A binder for this site on a DUF5131 family protein from the TACK group faces a mixed chemical problem: nonpolar side chains on strands and loops lie beside charged residues and exposed backbone, and any polar group that loses water on binding needs a new partner. All structures and binding outcomes described here come from computation, not experiment.

Target sequence: MFSIVNRTWNPVTGCLHGCVYCWSRRLAETRLRRTKKYRLGFQPAFHGHELRARFRPNELVFVSDMADMWGAWVPREWIIRVLRHIAKFPRTTFLLLTKNPARYLEFRDVLGKTGNVILGATIETDDSEMYREHGISRAPSPDERIRAMSRLRDYGFTDLMVSIEPVLDFTPGFAEAIAEIDPLFVYVGYDNYGHRLPEPPLGKVGSLIRDLRSRGILVYEKTIRPAWHERKRNKRNNRPRQ

Starting minibinder, 69 residues: MNFVLLFRDLIKEFRKQSKGKSKFRFTLEVDDNKFVFTVEGGDDEREPIQELRRQFKKFMAYVEEKEKQ

Computed backbone of the complex, before any changes:
Amino acid sequence: MFSIVNRTWNPVTGCLHGCVYCWSRRLAETRLRRTKKYRLGFQPAFHGHELRARFRPNELVFVSDMADMWGAWVPREWIIRVLRHIAKFPRTTFLLLTKNPARYLEFRDVLGKTGNVILGATIETDDSEMYREHGISRAPSPDERIRAMSRLRDYGFTDLMVSIEPVLDFTPGFAEAIAEIDPLFVYVGYDNYGHRLPEPPLGKVGSLIRDLRSRGILVYEKTIRPAWHERKRNKRNNRPRQ
Amino acid sequence: MNFVLLFRDLIKEFRKQSKGKSKFRFTLEVDDNKFVFTVEGGDDEREPIQELRRQFKKFMAYVEEKEKQ
Repeated sequence: MFSIVNRTWNPVTGCLHGCVYCWSRRLAETRLRRTKKYRLGFQPAFHGHELRARFRPNELVFVSDMADMWGAWVPREWIIRVLRHIAKFPRTTFLLLTKNPARYLEFRDVLGKTGNVILGATIETDDSEMYREHGISRAPSPDERIRAMSRLRDYGFTDLMVSIEPVLDFTPGFAEAIAEIDPLFVYVGYDNYGHRLPEPPLGKVGSLIRDLRSRGILVYEKTIRPAWHERKRNKRNNRPRQ
Repeated sequence: MNFVLLFRDLIKEFRKQSKGKSKFRFTLEVDDNKFVFTVEGGDDEREPIQELRRQFKKFMAYVEEKEKQ
């Protein structure tokens, strides 16, 4: 998923955000449905056997890439058990990612003591009105997510990241909003699965990336391509097939 | 080299050293070259961290150039 990640670890699976672009839901409800872990499809689940996992020093581990373990539906006990396990490996770094970063604030005392986590948020856009009008998901609005990340910064959390994936059309203020969070790094990428999302033109994303980099922010590019509505014809592998 | 983890550790070292508003100095060696990161500490860490970020950008550019050789 992220190029800097050494491995994934999924003690929590499933998500109720209802994102129109969610490939993990499709994968869990089709190809992986036969497995024990996903026998209930993409319904939220805790996998206690995953707490047997061990991790090497100096690794970056992405936690729950098939879930949002910070969603409002997740029992507090599941989060605490995961964080306790993370704390056993202080020389390993764990990347967390959510569309509900406000929930990090509920656990700020525990997270502040853990020390080996990067707190990430998915922020596809800063245009909450457009996000709502297109029914992208039931997750908290982009504005709420940006505010939550800024509050984490105000509480002294510096190990933050932002995933702008899939990138949706945005306002001129987007780069500044991200810069106010002051993340360690940002990922930017277009949708991989042909959902015909309200995508920005390629030139606009290029300007966003240049702006963020001019501010000294580490920016990693995932899928960067013309928006679906900029292409005259799909000749080859421009259709999502991942 | 994982630049994200290295930068995160650099920020942690800055915070550790800067409690008394002293200068922060940290040296990284790549091959036979040394990169020295120097910023002033203080109560508001945002400006020093932004300066550290600018210096780290130069370090990353250097590492990328060496990897082409």

The binder meets the target mainly through two helices. The first lies across target Leu60, Thr93, Asp159, Leu184 and Phe185, and the second reaches target Asp182 and the stretch from Arg213 to Leu218. Each round modifies the working design, meaning the best so far, and is judged against it.

Round 1. Provided R53V and K57M are present, the binder's hold is predicted to loosen greatly. On the second helix, binder Arg53 forms a salt bridge with target Asp182 and hydrogen bonds to the backbone of Pro183 and Gly216, while binder Lys57 bonds to the backbone of target Arg213. Neither new side chain can donate such bonds, which may explain why the variant cannot be placed reliably. Both substitutions are dropped.

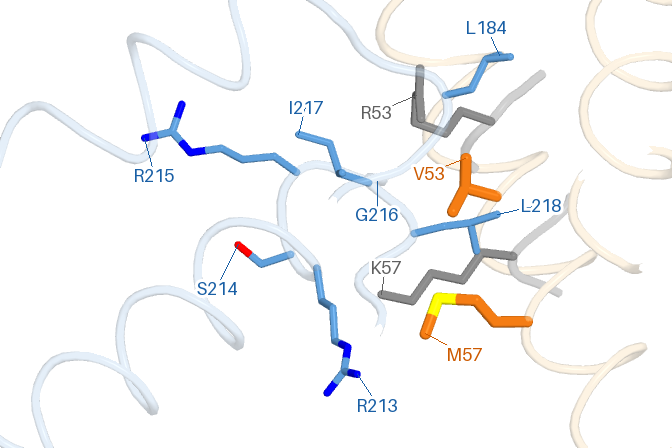
R53V and K57M near target Arg213, Gly216 and Leu218, with old side chains in gray, new ones in orange and target residues in blue. The close-ups each come from a single predicted structure, whose polar contacts are dashed; the text goes by what most predictions agree on, which may be fewer bonds.

Round 2. The L5H/F7L variant is expected to bind far less strongly. On the first helix, binder Leu5 rests against target Leu60 and Thr93, and binder Phe7 against target Leu184. The variant finds no convincing position and is discarded. A polar imidazole may suit the Leu5 site poorly, although this round cannot separate the two substitutions.

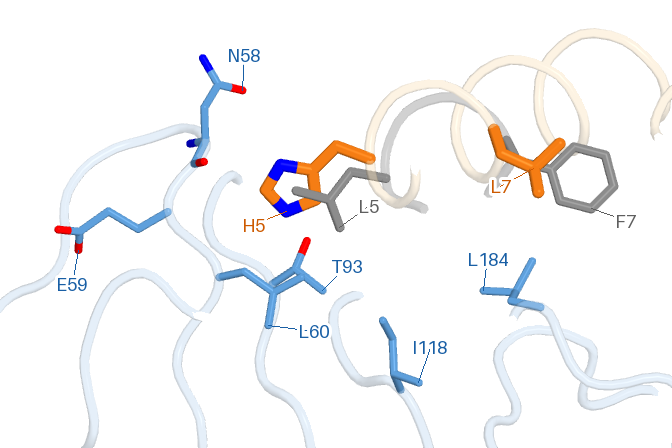
L5H and F7L near target Leu60, Thr93 and Leu184.

Round 3. In the L5I/I49L variant, the modelled bond with the target is weaker than in the working design. Binder Ile5 only grazes target Leu60 and Thr93, perhaps because it branches closer to the backbone than leucine. Binder position 49 loses its faint contact with target Arg153 and Asp182, and binder Lys12 and Arg15 lose hydrogen bonds to the target backbone. Neither substitution is kept.

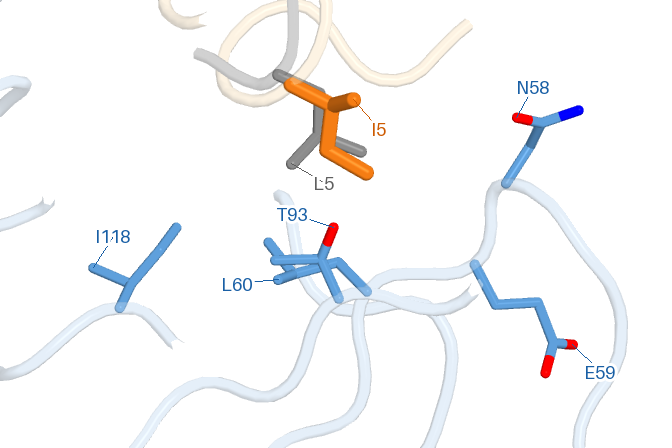
L5I near target Asn58, Glu59, Leu60 and Thr93.

Round 4. The F7I/R15H variant is predicted to bind much less tightly than the working design. It gives up the ring that covers target Leu184 and the long arginine that reaches the backbone of target Gly156. No dependable arrangement emerges to show which loss matters, and the pair is set aside.

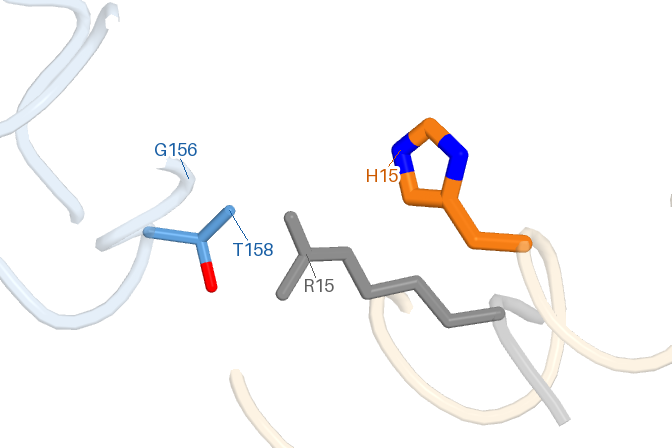
R15H near target Gly156 and Thr158.

Round 5. The R8F/R15V variant's computed grip is far looser than before. Binder Arg8 hydrogen bonds to target Thr93 and lies along Asp159 and Leu184. Phenylalanine offers bulk without a donor or charge, and valine cannot reproduce the hydrogen bond of binder Arg15. Either could account for the lack of a well-defined complex, and the starting design stands.

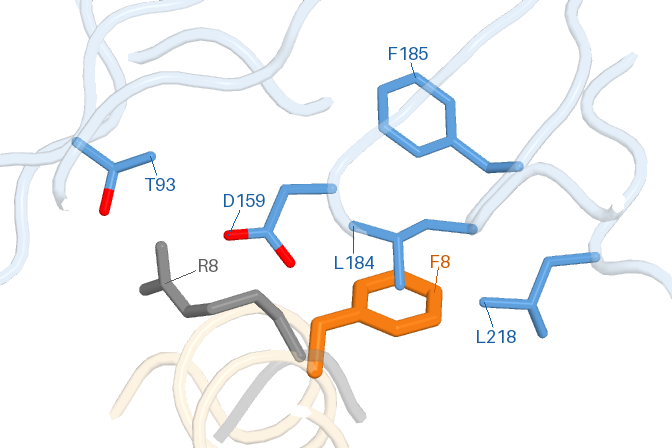
R8F, laid onto the earlier design's pose, near target Thr93, Asp159 and Leu184.

Round 6. With K12R and K58D, predicted binding improves. Binder Arg12 keeps the lysine's salt bridge with target Asp159 and its hydrogen bond to the Gly115 backbone, and its broad guanidinium group may serve both more easily. Binder position 58 has no lasting contact before or after. Elsewhere, binder Phe7 and Phe56 settle against target Leu218, and binder Arg15 trades its bond to target Gly156 for contact with Thr158. Binder Arg46 loses both a salt bridge with target Asp154 and a repulsive approach to Arg153. Neither substitution can be credited alone, and both enter the working design.

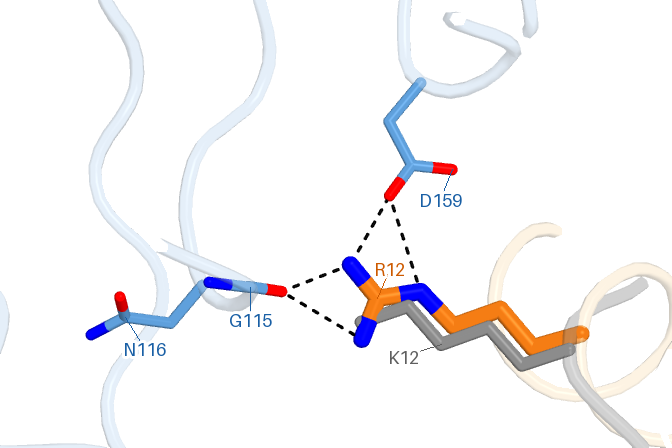
K12R near target Gly115, Asn116 and Asp159.

Round 7. Provided L6V and I11L are present, the binder's hold is expected to tighten. Neither first-helix position touches the target consistently in the working design. Afterwards binder Leu11 brushes target Leu184, while binder Val6 stays clear. So small a change in contacts does not readily explain the gain. Both substitutions are carried forward.

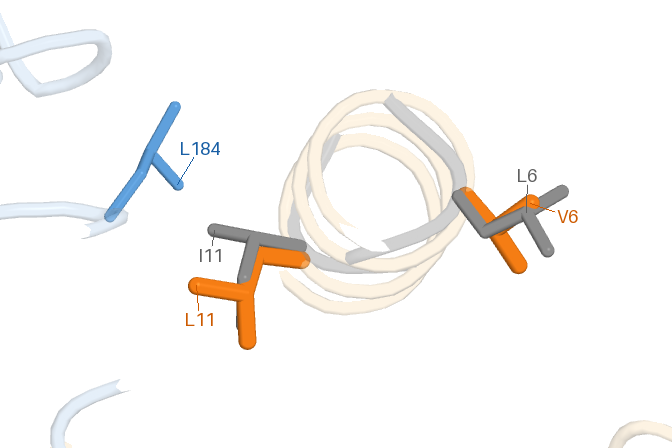
I11L and L6V, shown with target Leu184.

Round 8. The F3I/L11K variant probably binds much less strongly, according to the prediction. Binder Lys11 gains a salt bridge with target Asp182 and hydrogen bonds to the backbone of Thr158 and Asp182. Binder Ile3 meets target Leu218 more fully than the phenylalanine does, but binder Phe7 loses its contact there. The new polar bonds may not repay the cost of stripping water from lysine. The working design is unchanged.

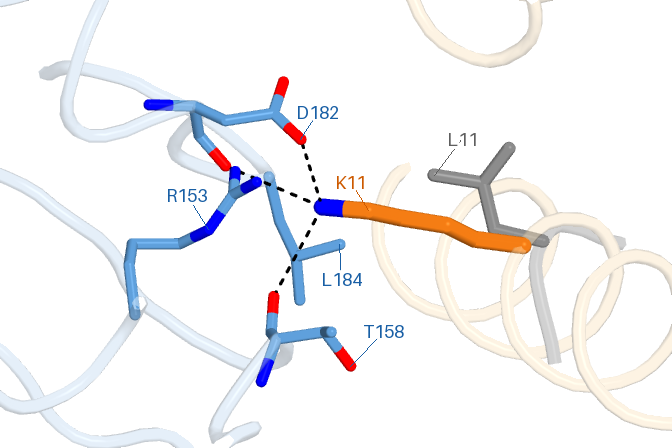
L11K near target Arg153, Thr158, Asp182 and Leu184.

Round 9. In the L5F/R12K variant, the computed bond with the target is far weaker. Binder Phe5 still sits against target Leu60 and Thr93, but binder Lys12 scarcely reaches target Asp159. Binder Asn2 and Gln50 lose their bonds to the target backbone, and binder Phe7 leaves target Leu218. Since lysine makes a salt bridge and a hydrogen bond in the starting design, the larger ring may be displacing the helix. The pair is rejected.

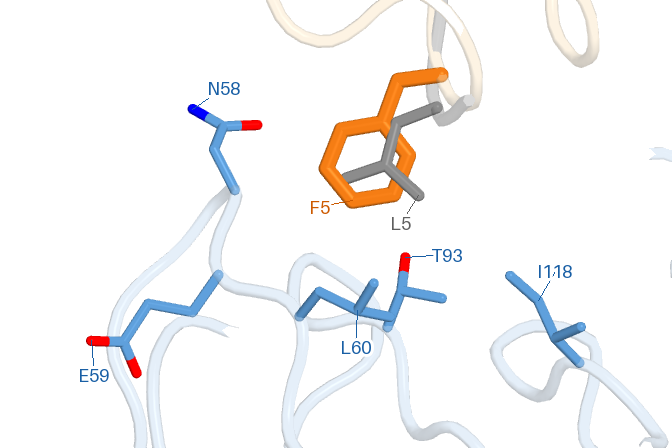
L5F near target Leu60, Thr93 and Ile118.

Round 10. The R8V/R12Y variant is modelled as binding far less tightly than the working design. Both binder arginines beside target Asp159 are removed, along with their hydrogen bonds to target Thr93 and Gly115. The placement becomes uncertain, plausibly for want of these polar anchors, and neither substitution is retained.

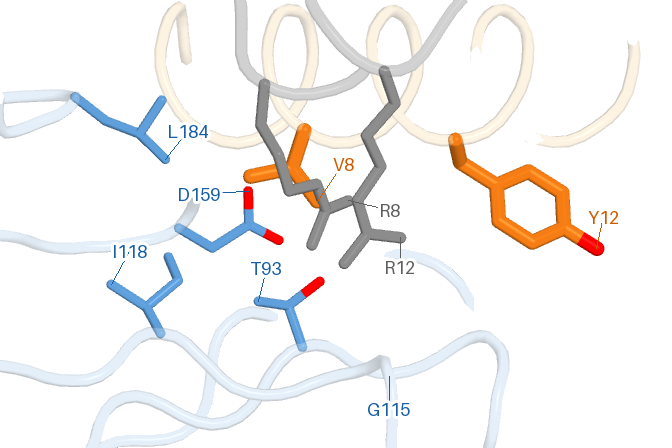
R8V and R12Y near target Thr93, Gly115 and Asp159.

Round 11. The N2D/R12E variant's predicted grip is much looser than before. Binder Asn2, in the loop preceding the first helix, hydrogen bonds to the backbone of target Ile4, and aspartate lacks its amide donor. Glutamate at binder position 12 would face target Asp159 with a like charge. Repulsion is a likely contributor, but there is no trustworthy complex to inspect, and the variant is dropped.

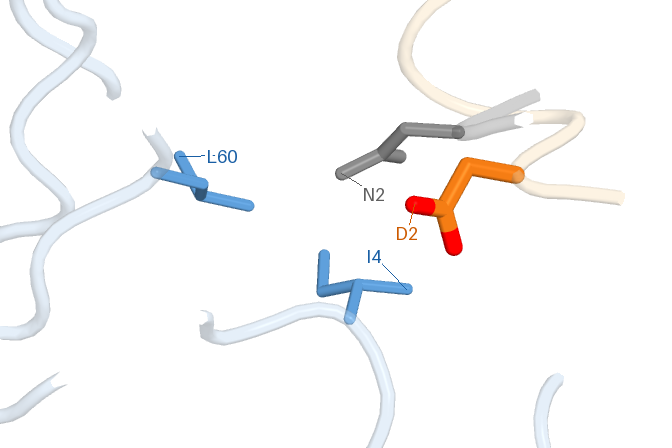
N2D near target Ile4 and Leu60.

Round 12. With E51D and R53N, modelled binding weakens sharply. Binder Asn53 still bonds to the backbone of target Gly216 but lacks the arginine's links to Asp182 and Pro183. Binder Val4, Gln50 and Phe56 also lose contacts. Binder position 51 stays off the interface, so the shorter, neutral residue at 53 is the likelier cause. Neither substitution is adopted.

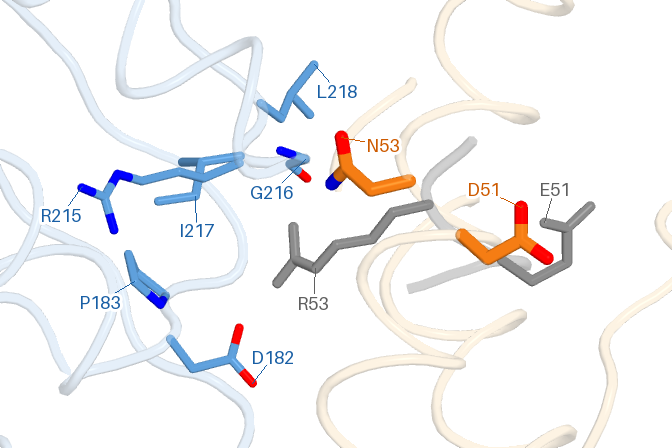
R53N and E51D, shown with target Asp182, Pro183 and Gly216.

Round 13. Provided R53H and F56Y are present, the hold is predicted to loosen greatly. Binder His53 bonds to target Gly216 and lies against Ile217 and Leu218, yet also misses Asp182 and Pro183. Binder Tyr56 and Met60 come away from target Leu218, and binder Val4 and Phe7 from target Tyr220 and Leu184, respectively. A new salt bridge from binder Arg15 to target Asp182 apparently cannot compensate, and the working design stands.

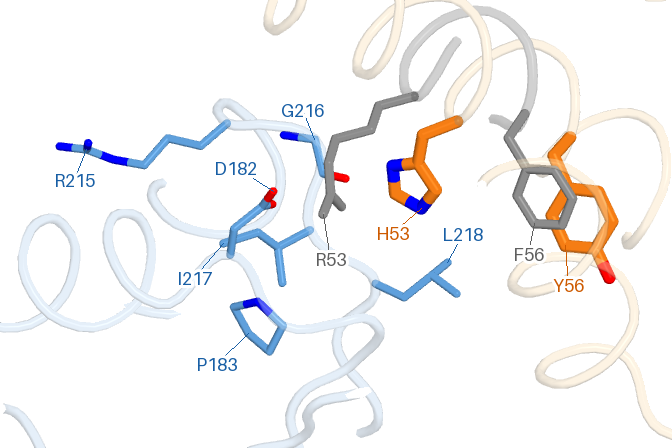
R53H and F56Y near target Asp182, Gly216 and Leu218.

Round 14. The F3Y/F7N variant is expected to bind far less strongly. Binder Tyr3 loses the phenylalanine's light touch on target Leu218 and Tyr220, and the small, polar binder Asn7 only skims target Leu184 and Leu218. Binder Val63 and Glu64 gain contacts, including a salt bridge from the latter to target Arg213, as binder Gln50 and Phe56 lose theirs. Poorer coverage of the leucines plausibly outweighs the gains. The pair is discarded.

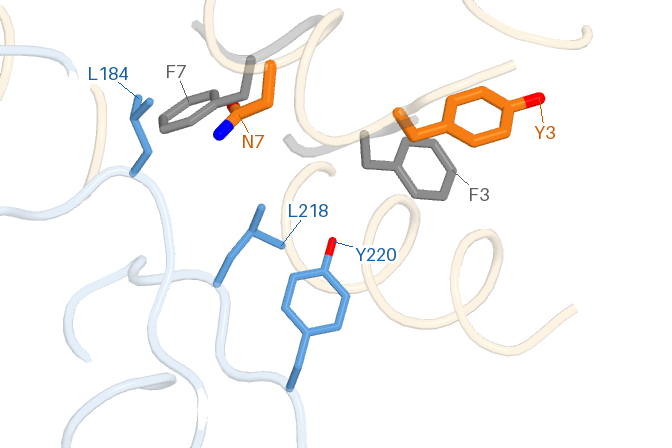
F7N and F3Y near target Leu184, Leu218 and Tyr220.

Round 15. In the R15S/Q50E variant, the predicted bond is much weaker than in the working design. Binder Arg15 leans on target Thr158, despite the nearby positive charge of Arg153, and binder Gln50 hydrogen bonds to the backbone of target Arg215. Neither replacement keeps a stable contact, presumably because serine is too short and glutamate lacks a donor. Both are dropped.

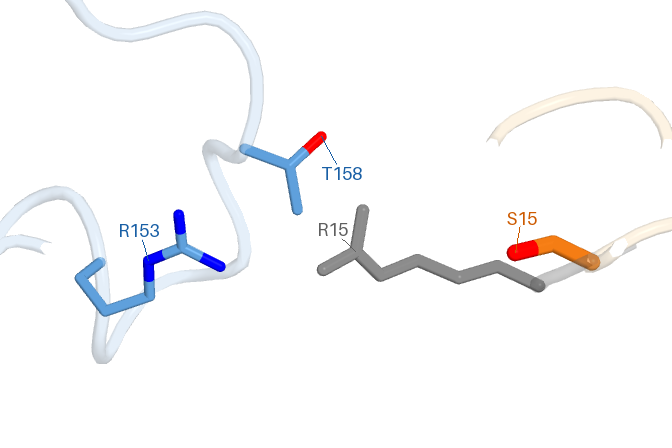
R15S near target Arg153 and Thr158.

Round 16. The F7L/G41S variant is computed to bind about as tightly as the working design, which stays in place. Binder Leu7 covers target Leu184 and Leu218 as phenylalanine does, and binder position 41, on a strand, remains out of contact. The hydrogen bond from binder Gln50 disappears at no evident cost. Leucine's adequacy here points toward L5H as the problem in round 2, though the background differs.

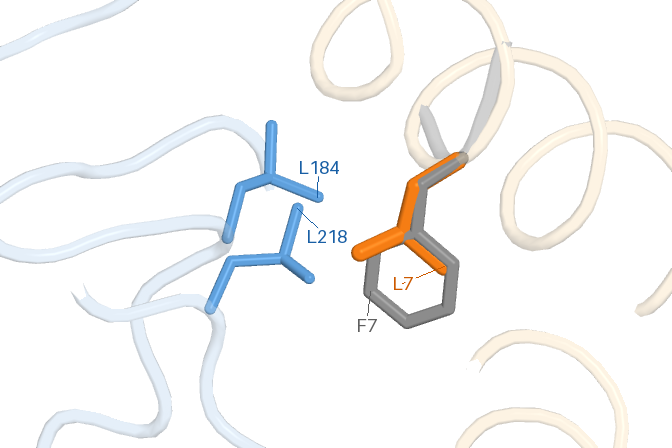
F7L near target Leu184 and Leu218.

Round 17. The F7E/M60H variant's modelled grip is far looser than before. Binder Glu7 hardly meets target Leu184 and Leu218, and binder His60 retains little of the methionine's contact with target Leu218. Binder Gln50 and Phe56 also disengage. Polar groups seem ill suited to this nonpolar patch, and neither substitution is kept.

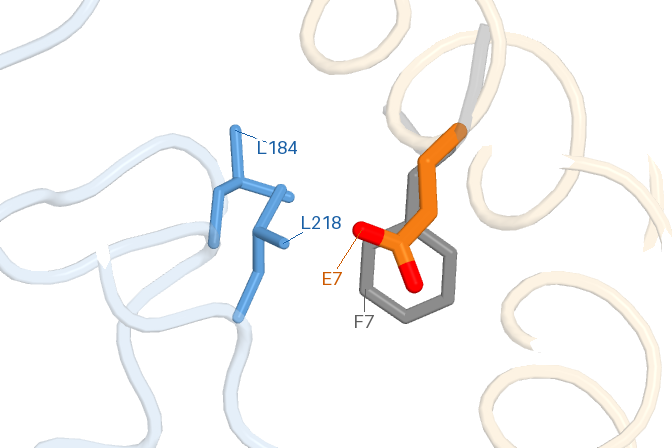
F7E near target Leu184 and Leu218.

The best design overall is that of round 7, carrying L6V, I11L, K12R and K58D. It is predicted to bind far better than the starting design, with a confidently modelled interface.

Final sequence: MNFVLVFRDLLREFRKQSKGKSKFRFTLEVDDNKFVFTVEGGDDEREPIQELRRQFKDFMAYVEEKEKQ

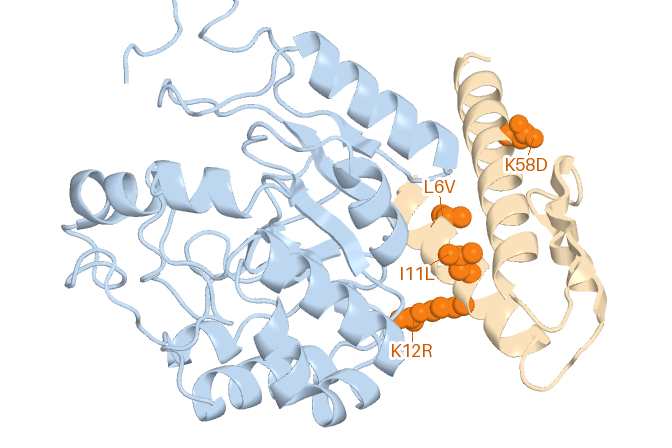
The whole final complex, with the target in pale blue, the binder in pale orange and side chains that differ from the start as orange spheres.

The predictions favor a nonpolar centre bordered by long hydrogen-bond donors. Binder positions 7, 56 and 60 cover target Leu218, with position 7 also on Leu184. Phenylalanine or leucine serves at 7, alongside Phe56 and Met60. Binder Leu5 is the preferred partner for target Leu60 and Thr93, while binder Val4, never varied, lies against target Ile4, Phe185 and Tyr220.

Around this centre, the predictions favor binder Arg8 and Arg12 beside target Asp159, and binder Arg53 spanning target Asp182 and the nearby backbone. Binder Asn2, Arg15 and Gln50 add further contacts, although the Gln50 bond appears dispensable. The predictions disfavor polar residues against the target's leucines, reshaping binder position 5, lysine at 11, and replacing the interface arginines, even when new salt bridges appear. Because every substitution is tested in a pair, these preferences for single positions remain inferences.